Binder edits at the helix and acidic strand of an ACT domain-containing protein

A single lysine stands out at this site: it is the only basic residue on a target surface otherwise rich in aspartate, glutamate, serine and asparagine. The target is an ACT domain-containing protein from Anaerococcus murdochii, and the sequence used may be one domain of it. The binder is a 71-residue miniprotein.

Target sequence: MDKNPIVGMSDVGEFTSFKITEYLMNRKVGYIKNVLDIFQYMHIPVEHIPTSIDSISILVRSEYLEDSSKKSSIVNAINNSFDLDELVVRDFLKSIAIVGEGLKDQMTTALYIISDVLNQNQIKIEYIIQGASNNSLFILINKKDEKLCLKSLYKAIYEDKVLDK

Starting binder sequence: MSVKELIELFEKSFDKYKDSSKELIERVYEEGYDVIFLRKLPESDEEYSVYRATVKKGDEEVSYKFLKRKN

This is the structural model for those sequences.
């Protein structure tokens, strides 16, 4: 029998996202660098940086923002540095890491099953990031959905064995 | 002073030549609120951008406008 490509699934942290939208961002040389300069100056590690044509999200571990002056300084620095169209700040994002060497060859099948399970449970995916090593998937959801997400995925993958042939 | 009372005070003294965004954002966080979003409004012009800020503490959500001089 073919092996389940997923070795493990776990909560790997709580994140805050800063989503900056500015019209024609993708045509402005150095925009991403200028955003990251703010976090570098503040000595805050940035873990994920999903981008689109006119938006960038900066995902940082919420533990680095426990001092409210940190968030205040970041929001002010972003507001002062850009003629942005929108800034959205989101707390309470949980990152669920899904890992396994088999994901290198079976990511599409794994994504299909994971998406189906989350859809059946009405869990909104806030961010999805395929790890650069190709053997991991990071799914960010609202913290309120974490317990249901983990239980539903464990049931489907390890109890119902939907990825086993 | 509640954030609502503070916002009312700042709006009563709203002044095209006074950028209040930094002070109000700092005070919002000091009072335990979070900035949820900043959004540019259509009444912005070449010299100033007008933004709406929305802030939240628990179930309380409040919005206010501020003026920002363009660089």
């Amino acid at each position: 029998m073919d092996k389940n490509p997923i070795v493990g699934m776990s909560d790997v942290g709580e994140f805050t996202s800063f989503k900056i939208t500015e019209y024609l961002m993708n045509r402005k040389v150095g925009y991403i660098k200028n955003v990251l300069d703010i976090f570098q100056y503040m000595h805050i590690p940035v873990e994920h940086i999903p981008t689109s044509i006119d938006s960038i999200s900066i995902l940082v571990r919420s533990e680095y923002l426990e001092d409210s002056s940190k968030k205040s300084s970041i929001v002010n620095a972003i507001n002062n540095s850009f003629d942005l169209d929108e800034l959205v700040v989101r707390d309470f994002l949980k990152s669920i890491a899904i890992v396994g060497e088999g994901l290198k060859d079976q990511m599409t099948t794994a994504l299909y099953i994971i998406s189906d399970v989350l859809n059946q449970n009405q869990i909104k995916i806030e961010y999805i990031i395929q790890g650069a090593s190709n053997n991991s998937l990071f799914i960010l959801i609202n913290k309120k959905d974490e317990k249901l997400c983990l239980k539903s995925l464990y049931k489907a993958i390890y109890e119902d064995k939907v990825l086993d042939k | 002073m509640s954030v609502k009372e503070l916002i009312e005070l700042f709006e009563k003294s709203f002044d095209k030549y006074k950028d209040s965004s930094k002070e109000l954002i700092e005070r919002v966080y000091e009072e335990g609120y979070d900035v949820i979003f900043l959004r540019k409004l259509p009444e912005s012009d070449e010299e100033y951008s007008v933004y709406r800020a929305t802030v939240k503490k628990g179930d309380e959500e409040v919005s206010y406008k501020f003026l920002k001089r363009k660089n």

The lysine is Lys71 of the target. It lies on a helix with Ser72, Val75, Asn76 and Asn79, and a loop (Phe82, Asp83, Leu84) leads from there to a strand running from Asp85 to Asp91. In the starting model, binder helix 2 lay along the target helix through Ser21, Lys22, Ile25 and Tyr29. Binder strand 1 paired with the target strand through backbone hydrogen bonds from Ile36, Leu38 and Lys40, and strands 2 and 3 added Ser49, Tyr51, Phe66 and Lys68. All structures here are models, and every effect on binding described below comes from a computed interface score, not from an experiment.

1. The first variant carried Val62→Gly, in binder strand 3. Val62 had no lasting contact with the target. The edit was predicted to render the binder more potent at binding the target, and it was carried forward. Gly62 also made no contact, so the interface does not explain the gain.

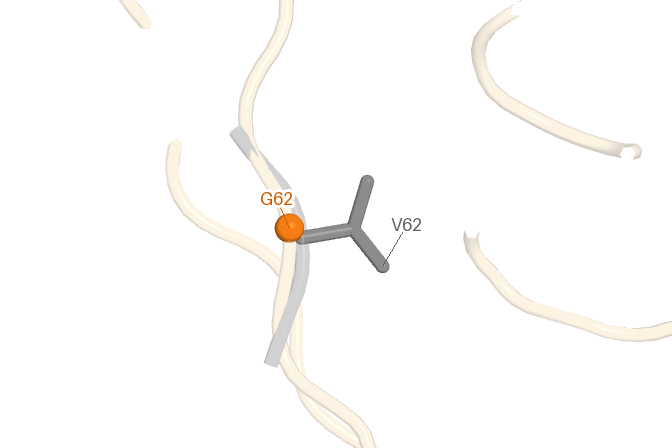
Close-up of Val62→Gly, with the old side chain in gray and the new one in orange; no target residue (blue in these views) is close enough to be drawn. Dashes in these pictures mark polar contacts in a single prediction; some don't hold up in repeat predictions, and the text doesn't count them.

2. The next variant carried Lys68→Gln, also in strand 3. The Lys68 side chain lay against target Asn79 and hydrogen-bonded to the backbone of Asn79 and Phe82. The edit was predicted to make binding weaker, and it was dropped. Gln68 kept the backbone bond to Asn79 and added one to its side chain, but the bond to Phe82 was gone, as was that between binder Ser21 and Asn79. The shorter, uncharged side chain probably could not serve both target residues.

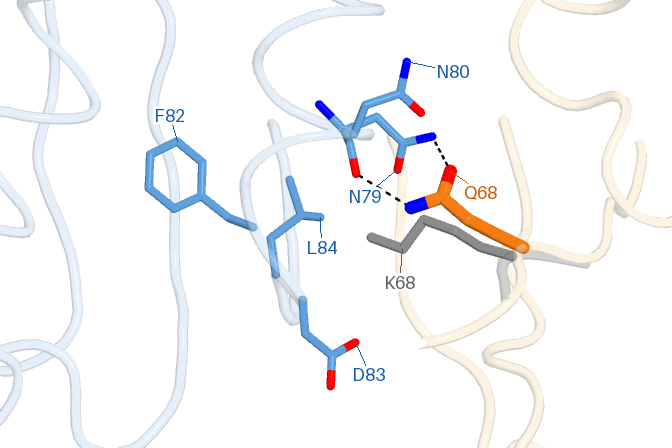
Close-up of Lys68→Gln, with target residues Asn79, Asn80, Phe82, Asp83 and Leu84.

3. Asp59→Glu altered a binder loop residue that did not touch the target. Following this edit, the complex with the target was predicted to be equally stable, and the best design so far was kept. Glu59 made no contact either. The edit preserved the charge away from the interface, which is consistent with the unchanged prediction.

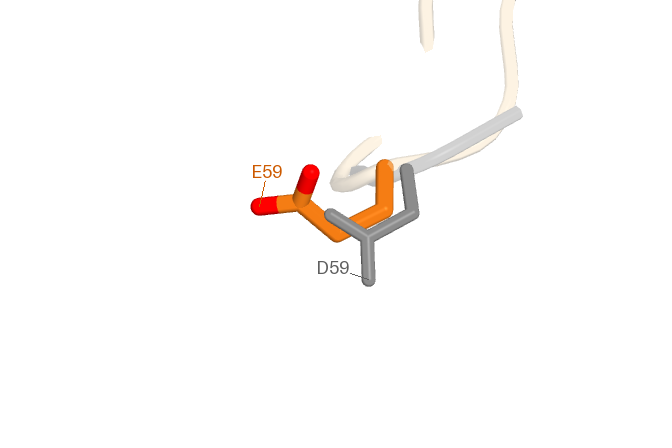
Close-up of Asp59→Glu; no target residue is close enough to be drawn.

4. Lys40→Arg fell in strand 1, beside the most acidic part of the target. Lys40 formed salt bridges with Asp83 and Asp85, a side-chain hydrogen bond to the backbone of Asp83, and a backbone pairing with Asp85. The edit was predicted to render the binder neither more nor less potent at binding the target, and it was not adopted. Arg40 kept both salt bridges and the pairing, and also reached the backbone of Leu84, while binder Ser49 and Tyr51 lost their hydrogen bonds to Asp83. Retaining the positive charge probably mattered most.

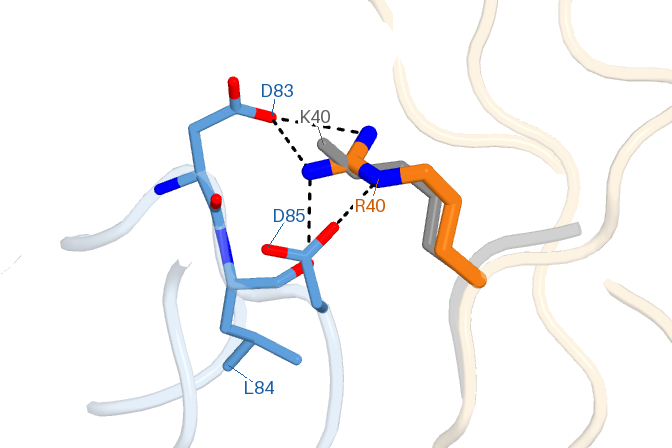
Close-up of Lys40→Arg, with target residues Asp83, Leu84 and Asp85.

5. This variant combined Tyr29→Arg in helix 2 with Val35→Ile and Phe37→Leu in strand 1. Tyr29 lay against target Lys71 and Ser72, Val35 against Val75, and Phe37 against Glu86 and Val88. Together the edits were predicted to make binding weaker, and they were dropped. Arg29 touched Ser69 and Ser72 but no longer Lys71, Ile35 still met Val75, and Leu37 lost Val88. Like charges at Arg29 and Lys71 may have contributed, though the three edits cannot be separated.

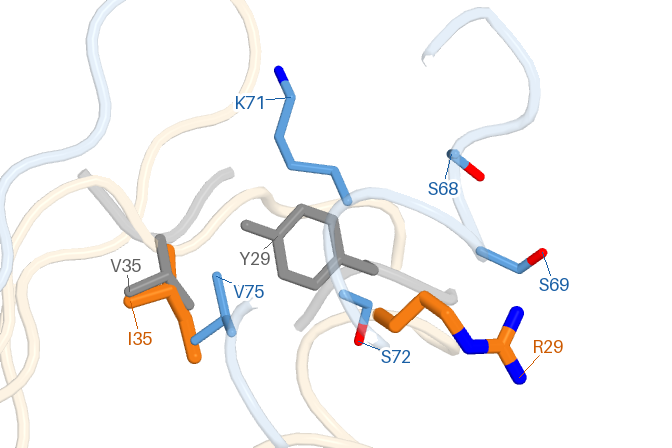
Close-up of Tyr29→Arg and Val35→Ile, with target residues Ser68, Ser69, Lys71, Ser72 and Val75.

6. Here Tyr29→Phe was joined by Ile36→Leu and Arg39→Glu in strand 1. Tyr29 rested on Lys71 and Ser72, Ile36 paired through its backbone with Val89, and Arg39 was only marginally in contact with Asp85 and Glu86. Following these edits, the complex with the target was predicted to be much less stable, and the best design so far stood. Phe29 met only Ser73, the backbone pairing survived, and contacts from Ser21, Lys22 and Ile25 to the target helix were lost. Glu39 brought a negative charge near two acids, a plausible but unisolated cause.

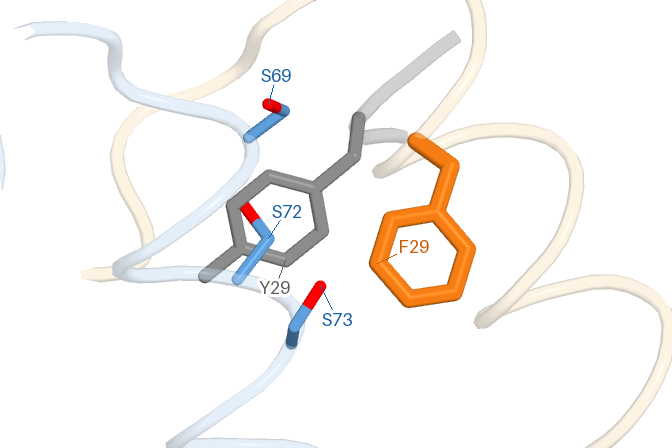
Close-up of Tyr29→Phe, the old binder laid onto the new pose, with target residues Ser69, Ser72 and Ser73.

7. Ile25→Ser was tried alone in helix 2, where Ile25 covered target Val75 and Asn76. The edit was predicted to render the binder far less potent at binding the target, and it was rejected. Ser25 formed a hydrogen bond to Asn76 but left Val75 uncovered. The likely reason is the loss of nonpolar contact, which one polar bond did not repay.

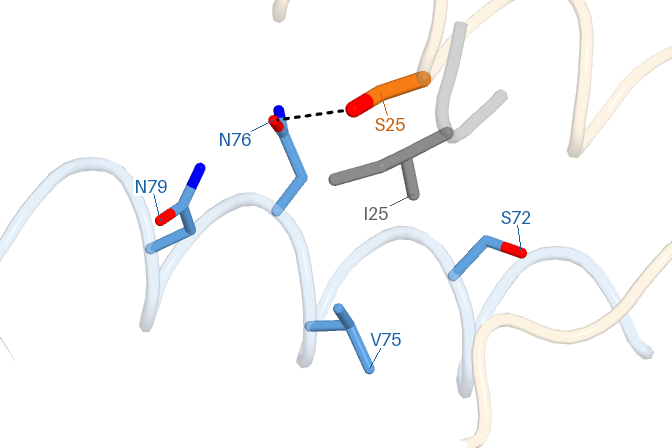
Close-up of Ile25→Ser, with target residues Ser72, Val75, Asn76 and Asn79.

8. Leu38→Trp, another single edit, fell in the middle of strand 1. Leu38 sat against target Asn79 and Leu87 and paired with Leu87 through its backbone. The edit was predicted to make binding much weaker, and it was not kept. Trp38 touched more of the target, adding Val75 and Leu84, but binder Val35, Phe37 and Phe66 each lost a contact. The larger ring probably displaced its neighbors.

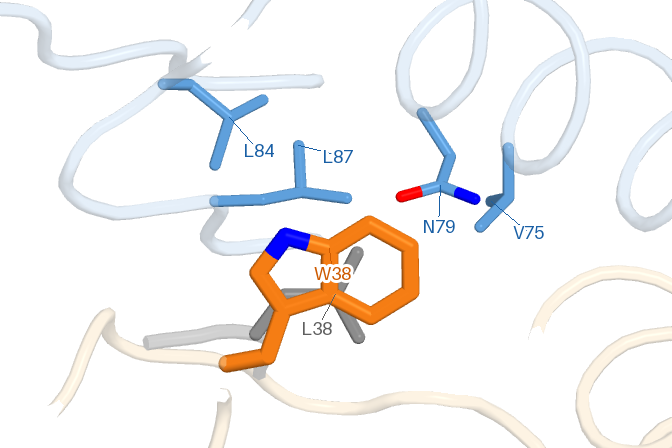
Close-up of Leu38→Trp, with target residues Val75, Asn79, Leu84 and Leu87.

9. This variant combined Glu11→Asp in helix 1, clear of the target, with Phe37→Arg and Arg39→Lys in strand 1. Phe37 lay against Glu86 and Val88, and Arg39 had only slight contact with Asp85 and Glu86. Following these edits, the complex with the target was predicted to be more stable, and all three were carried forward. Arg37 gave up Val88 but formed a salt bridge with Glu86, and Lys39 settled against the same glutamate. The new opposite-charge pair may have helped, though no edit was tested alone.

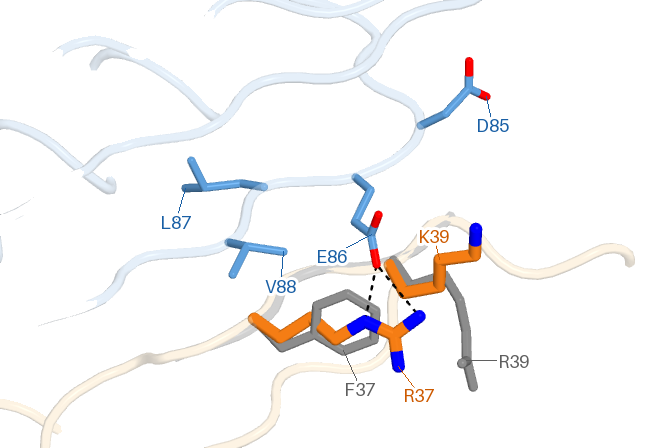
Close-up of Phe37→Arg and Arg39→Lys, with target residues Asp85, Glu86, Leu87 and Val88.

10. Asp34→Trp changed the start of strand 1, where Asp34 formed a salt bridge with target Lys71 while lying near the like charge of Asp91. The edit was predicted to render the binder less potent at binding the target, and it was dropped. Trp34 only grazed Asp91 and had no contact with Lys71. Losing the lysine's polar partner is the likely reason.

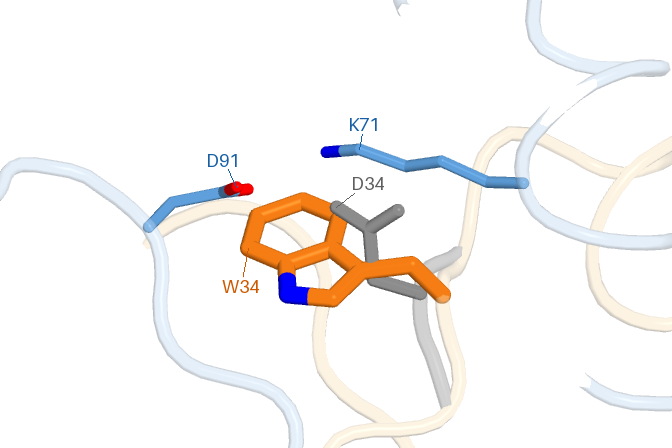
Close-up of Asp34→Trp, with target residues Lys71 and Asp91.

11. Three strand 1 edits came together: Asp34→Glu, Leu38→Asn and Lys39→His. Asp34 bridged to Lys71, Leu38 covered Asn79 and Leu87, and Lys39 lay against Glu86. The set was predicted to make binding much weaker, and the best design so far was retained. Glu34 kept the salt bridge and His39 stayed on Glu86. Asn38 hydrogen-bonded to Asn79 and kept its backbone pairing, but its side chain no longer covered Leu87. That lost nonpolar contact is a likely contributor, not a proven one.

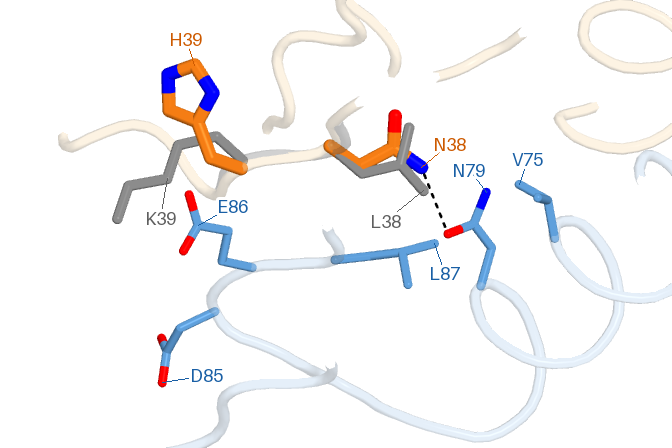
Close-up of Leu38→Asn and Lys39→His, with target residues Val75, Asn79, Asp85, Glu86 and Leu87.

12. Tyr33→Ile, in a loop without target contact, was combined with Val35→Ile in strand 1 and Ser49→Tyr in strand 2. Val35 lay against Val75, and Ser49 hydrogen-bonded to Asp83. Following these edits, the complex with the target was predicted to be equally stable, and none was adopted. Ile35 touched Val75 and Val89 only lightly. Tyr49 kept the bond to Asp83 and added contact there, while Tyr51 lost its own bond to that residue. These gains and losses may have offset one another.

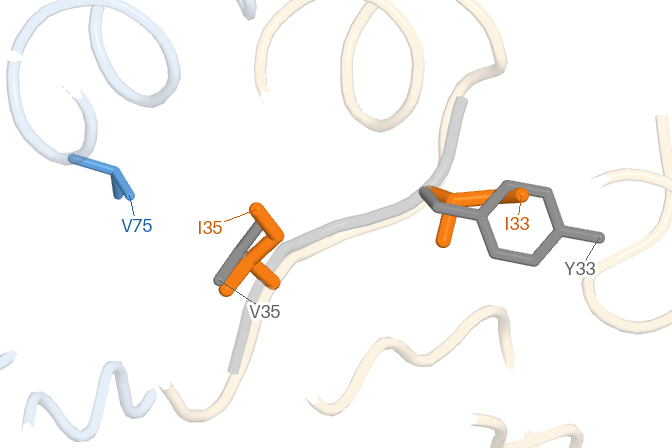
Close-up of Val35→Ile and Tyr33→Ile, with target residue Val75.

13. Tyr29→Lys in helix 2 was combined with Arg37→His in strand 1 and Tyr51→Asn in strand 2. Tyr29 touched Lys71 and Ser72, Arg37 bridged to Glu86, and Tyr51 lay on Leu84 while bonding to its backbone and to Asp83. Together they were predicted to render the binder far less potent at binding the target, and they were rejected. Lys29 met Ser72 and Ser73, His37 kept a hydrogen bond to Glu86, and Asn51 reached nothing. The smaller side chain at 51 may explain part of the loss, but the edits were not separated.

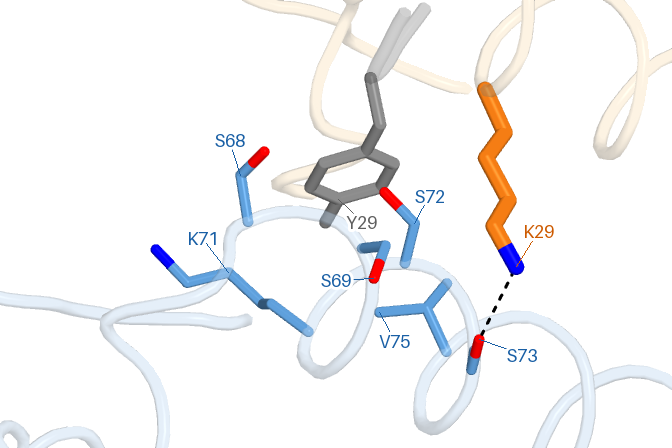
Close-up of Tyr29→Lys, with target residues Ser68, Ser69, Lys71, Ser72, Ser73 and Val75.

14. Ile36→Val and Leu38→Arg in strand 1 came with Lys68→Phe in strand 3. Ile36 paired with Val89, Leu38 covered Asn79 and Leu87, and Lys68 bonded to Asn79 and to the backbone of Phe82. The set was predicted to make binding much weaker, and it was dropped. Both backbone pairings persisted. Arg38 turned to Asn79 and Leu84, leaving Leu87, and Phe68 touched Asn79 and Asn80 without hydrogen bonds. Phenylalanine's nonpolar side chain cannot replace those bonds, though its share of the loss is unknown.

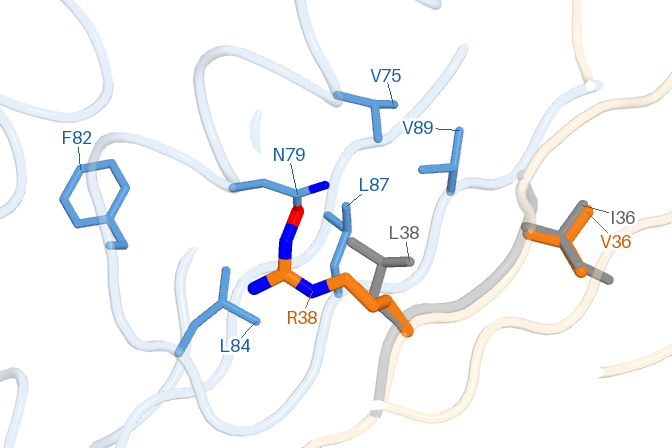
Close-up of Leu38→Arg and Ile36→Val, with target residues Val75, Asn79, Phe82, Leu84, Leu87 and Val89.

15. Asp34→Pro and Lys39→Arg in strand 1 were joined by Lys68→Pro in strand 3. The old residues served Lys71, Glu86, and the Asn79 and Phe82 pair, respectively. Following these edits, the complex with the target was predicted to be much less stable, and the best design so far was kept. Pro34 and Pro68 touched nothing, and Arg39 had only slight contact with Asp85 and Glu86. Binder Arg69 gained bonds to Asn79. The loss of two charged side chains probably outweighed that gain.

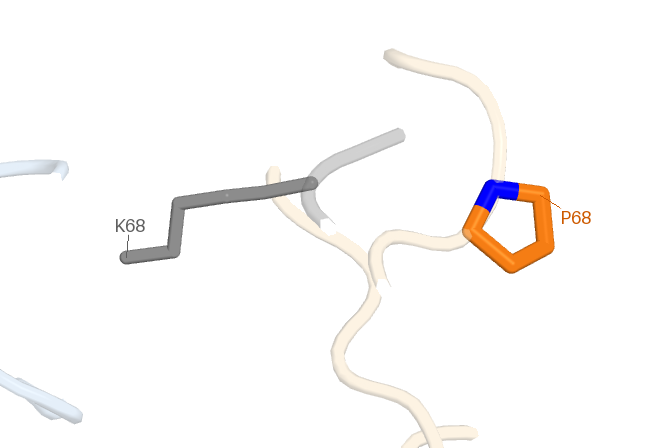
Close-up of Lys68→Pro, the old binder laid onto the new pose; no target residue is close enough to be drawn.

16. Phe66→Trp enlarged an aromatic residue in strand 3 that lay against target Asn79. The edit was predicted to render the binder less potent at binding the target, and it was not kept. Trp66 made only glancing contact with Asn79, and Lys68 lost its bond to that side chain. The bulkier ring probably fitted less well.

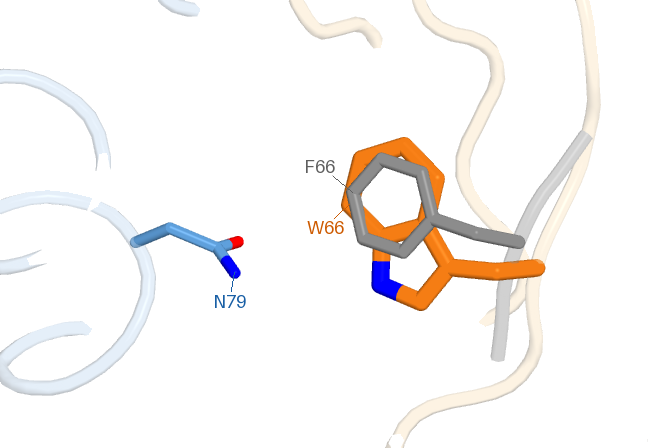
Close-up of Phe66→Trp, with target residue Asn79.

17. Tyr29→Leu tested helix 2 by itself, replacing the tyrosine that lay across Lys71 and Ser72. The edit was predicted to make binding far weaker, and it was rejected. Leu29 touched Ser72 but not Lys71, and Ser21, Lys22 and Ile25 lost contacts along the same helix. The smaller side chain, lacking an aromatic ring, probably could not cover the lysine.

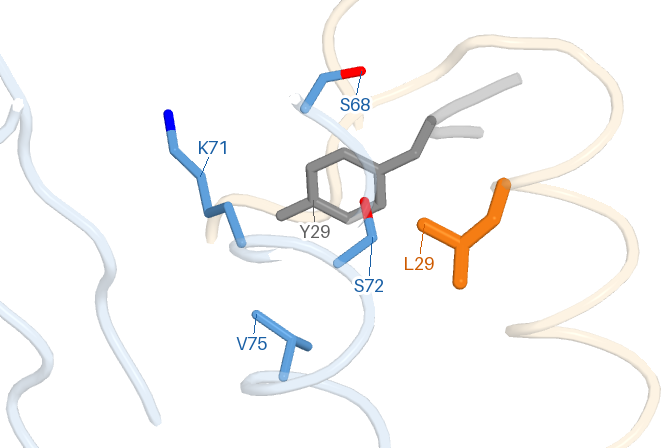
Close-up of Tyr29→Leu, with target residues Ser68, Lys71, Ser72 and Val75.

18. Asp34→Asn removed the charge that bridged to Lys71 and lay near Asp91. Following this edit, the complex with the target was predicted to be equally stable, and Asp34 was retained. Asn34 held Lys71 by a hydrogen bond. Losing the salt bridge may have been balanced by easing the repulsion from Asp91.

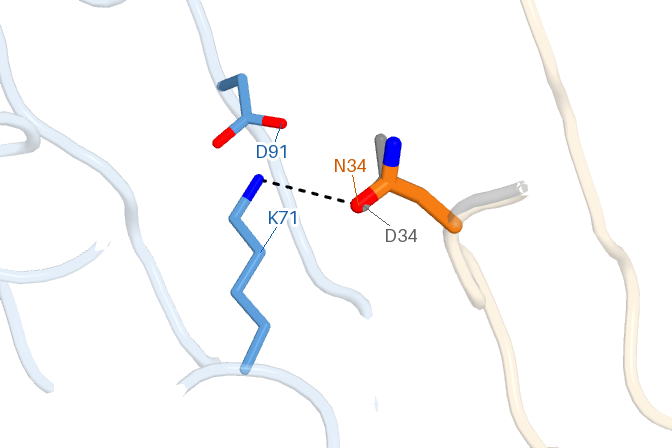
Close-up of Asp34→Asn, with target residues Lys71 and Asp91.

The best design overall was the one reached in the ninth variant, carrying Val62→Gly, Glu11→Asp, Phe37→Arg and Arg39→Lys. It was predicted to bind far better than the starting design.

Final binder sequence: MSVKELIELFDKSFDKYKDSSKELIERVYEEGYDVIRLKKLPESDEEYSVYRATVKKGDEEGSYKFLKRKN

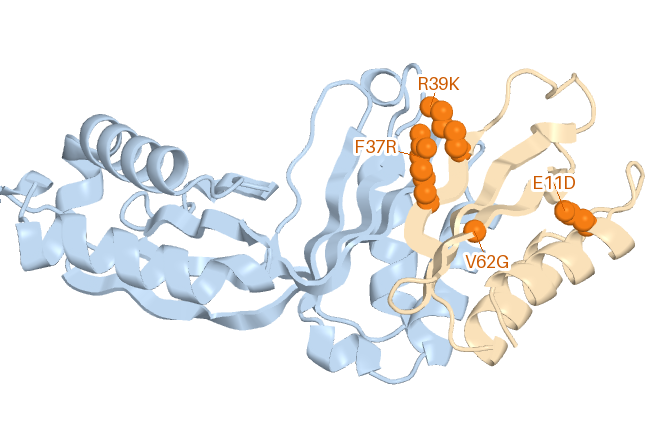
The whole final complex, with the target in pale blue, the binder in pale orange and the side chains that differ from the start as orange spheres.

What this target wants from a binder, as far as the predictions show, is a nonpolar core framed by matched charges. On helix 2 they favor isoleucine at 25 to cover target Val75, and tyrosine at 29 over Lys71 and Ser72. Leucine at 29 failed alone, and arginine, lysine and phenylalanine appeared only in losing combinations. In strand 1 they favor leucine at 38: tryptophan was much worse alone, and asparagine and arginine came in sets that fared badly.

Around that core, the predictions favor a positive charge at 40 facing Asp83 and Asp85, with lysine and arginine about equal. Arginine at 37 and lysine at 39 suit Glu86, but their benefit was seen only jointly. Position 34 needs a polar partner for Lys71, and aspartate and asparagine scored alike. Lysine at 68 is favored for reaching both Asn79 and Phe82, and phenylalanine at 66 over tryptophan. Tyrosine at 51 makes useful-looking contacts with Asp83 and Leu84, though its removal was never tested alone.

The predictions advise against trading nonpolar cover for a lone hydrogen bond, forcing larger rings into positions 38 and 66, or leaving Lys71 without a partner. Negative charge near Asp85 and Glu86 is also suspect, though it was tried only alongside other edits. Finally, glycine at 62 improved the prediction without touching the target, a reminder that contacts alone do not account for every result.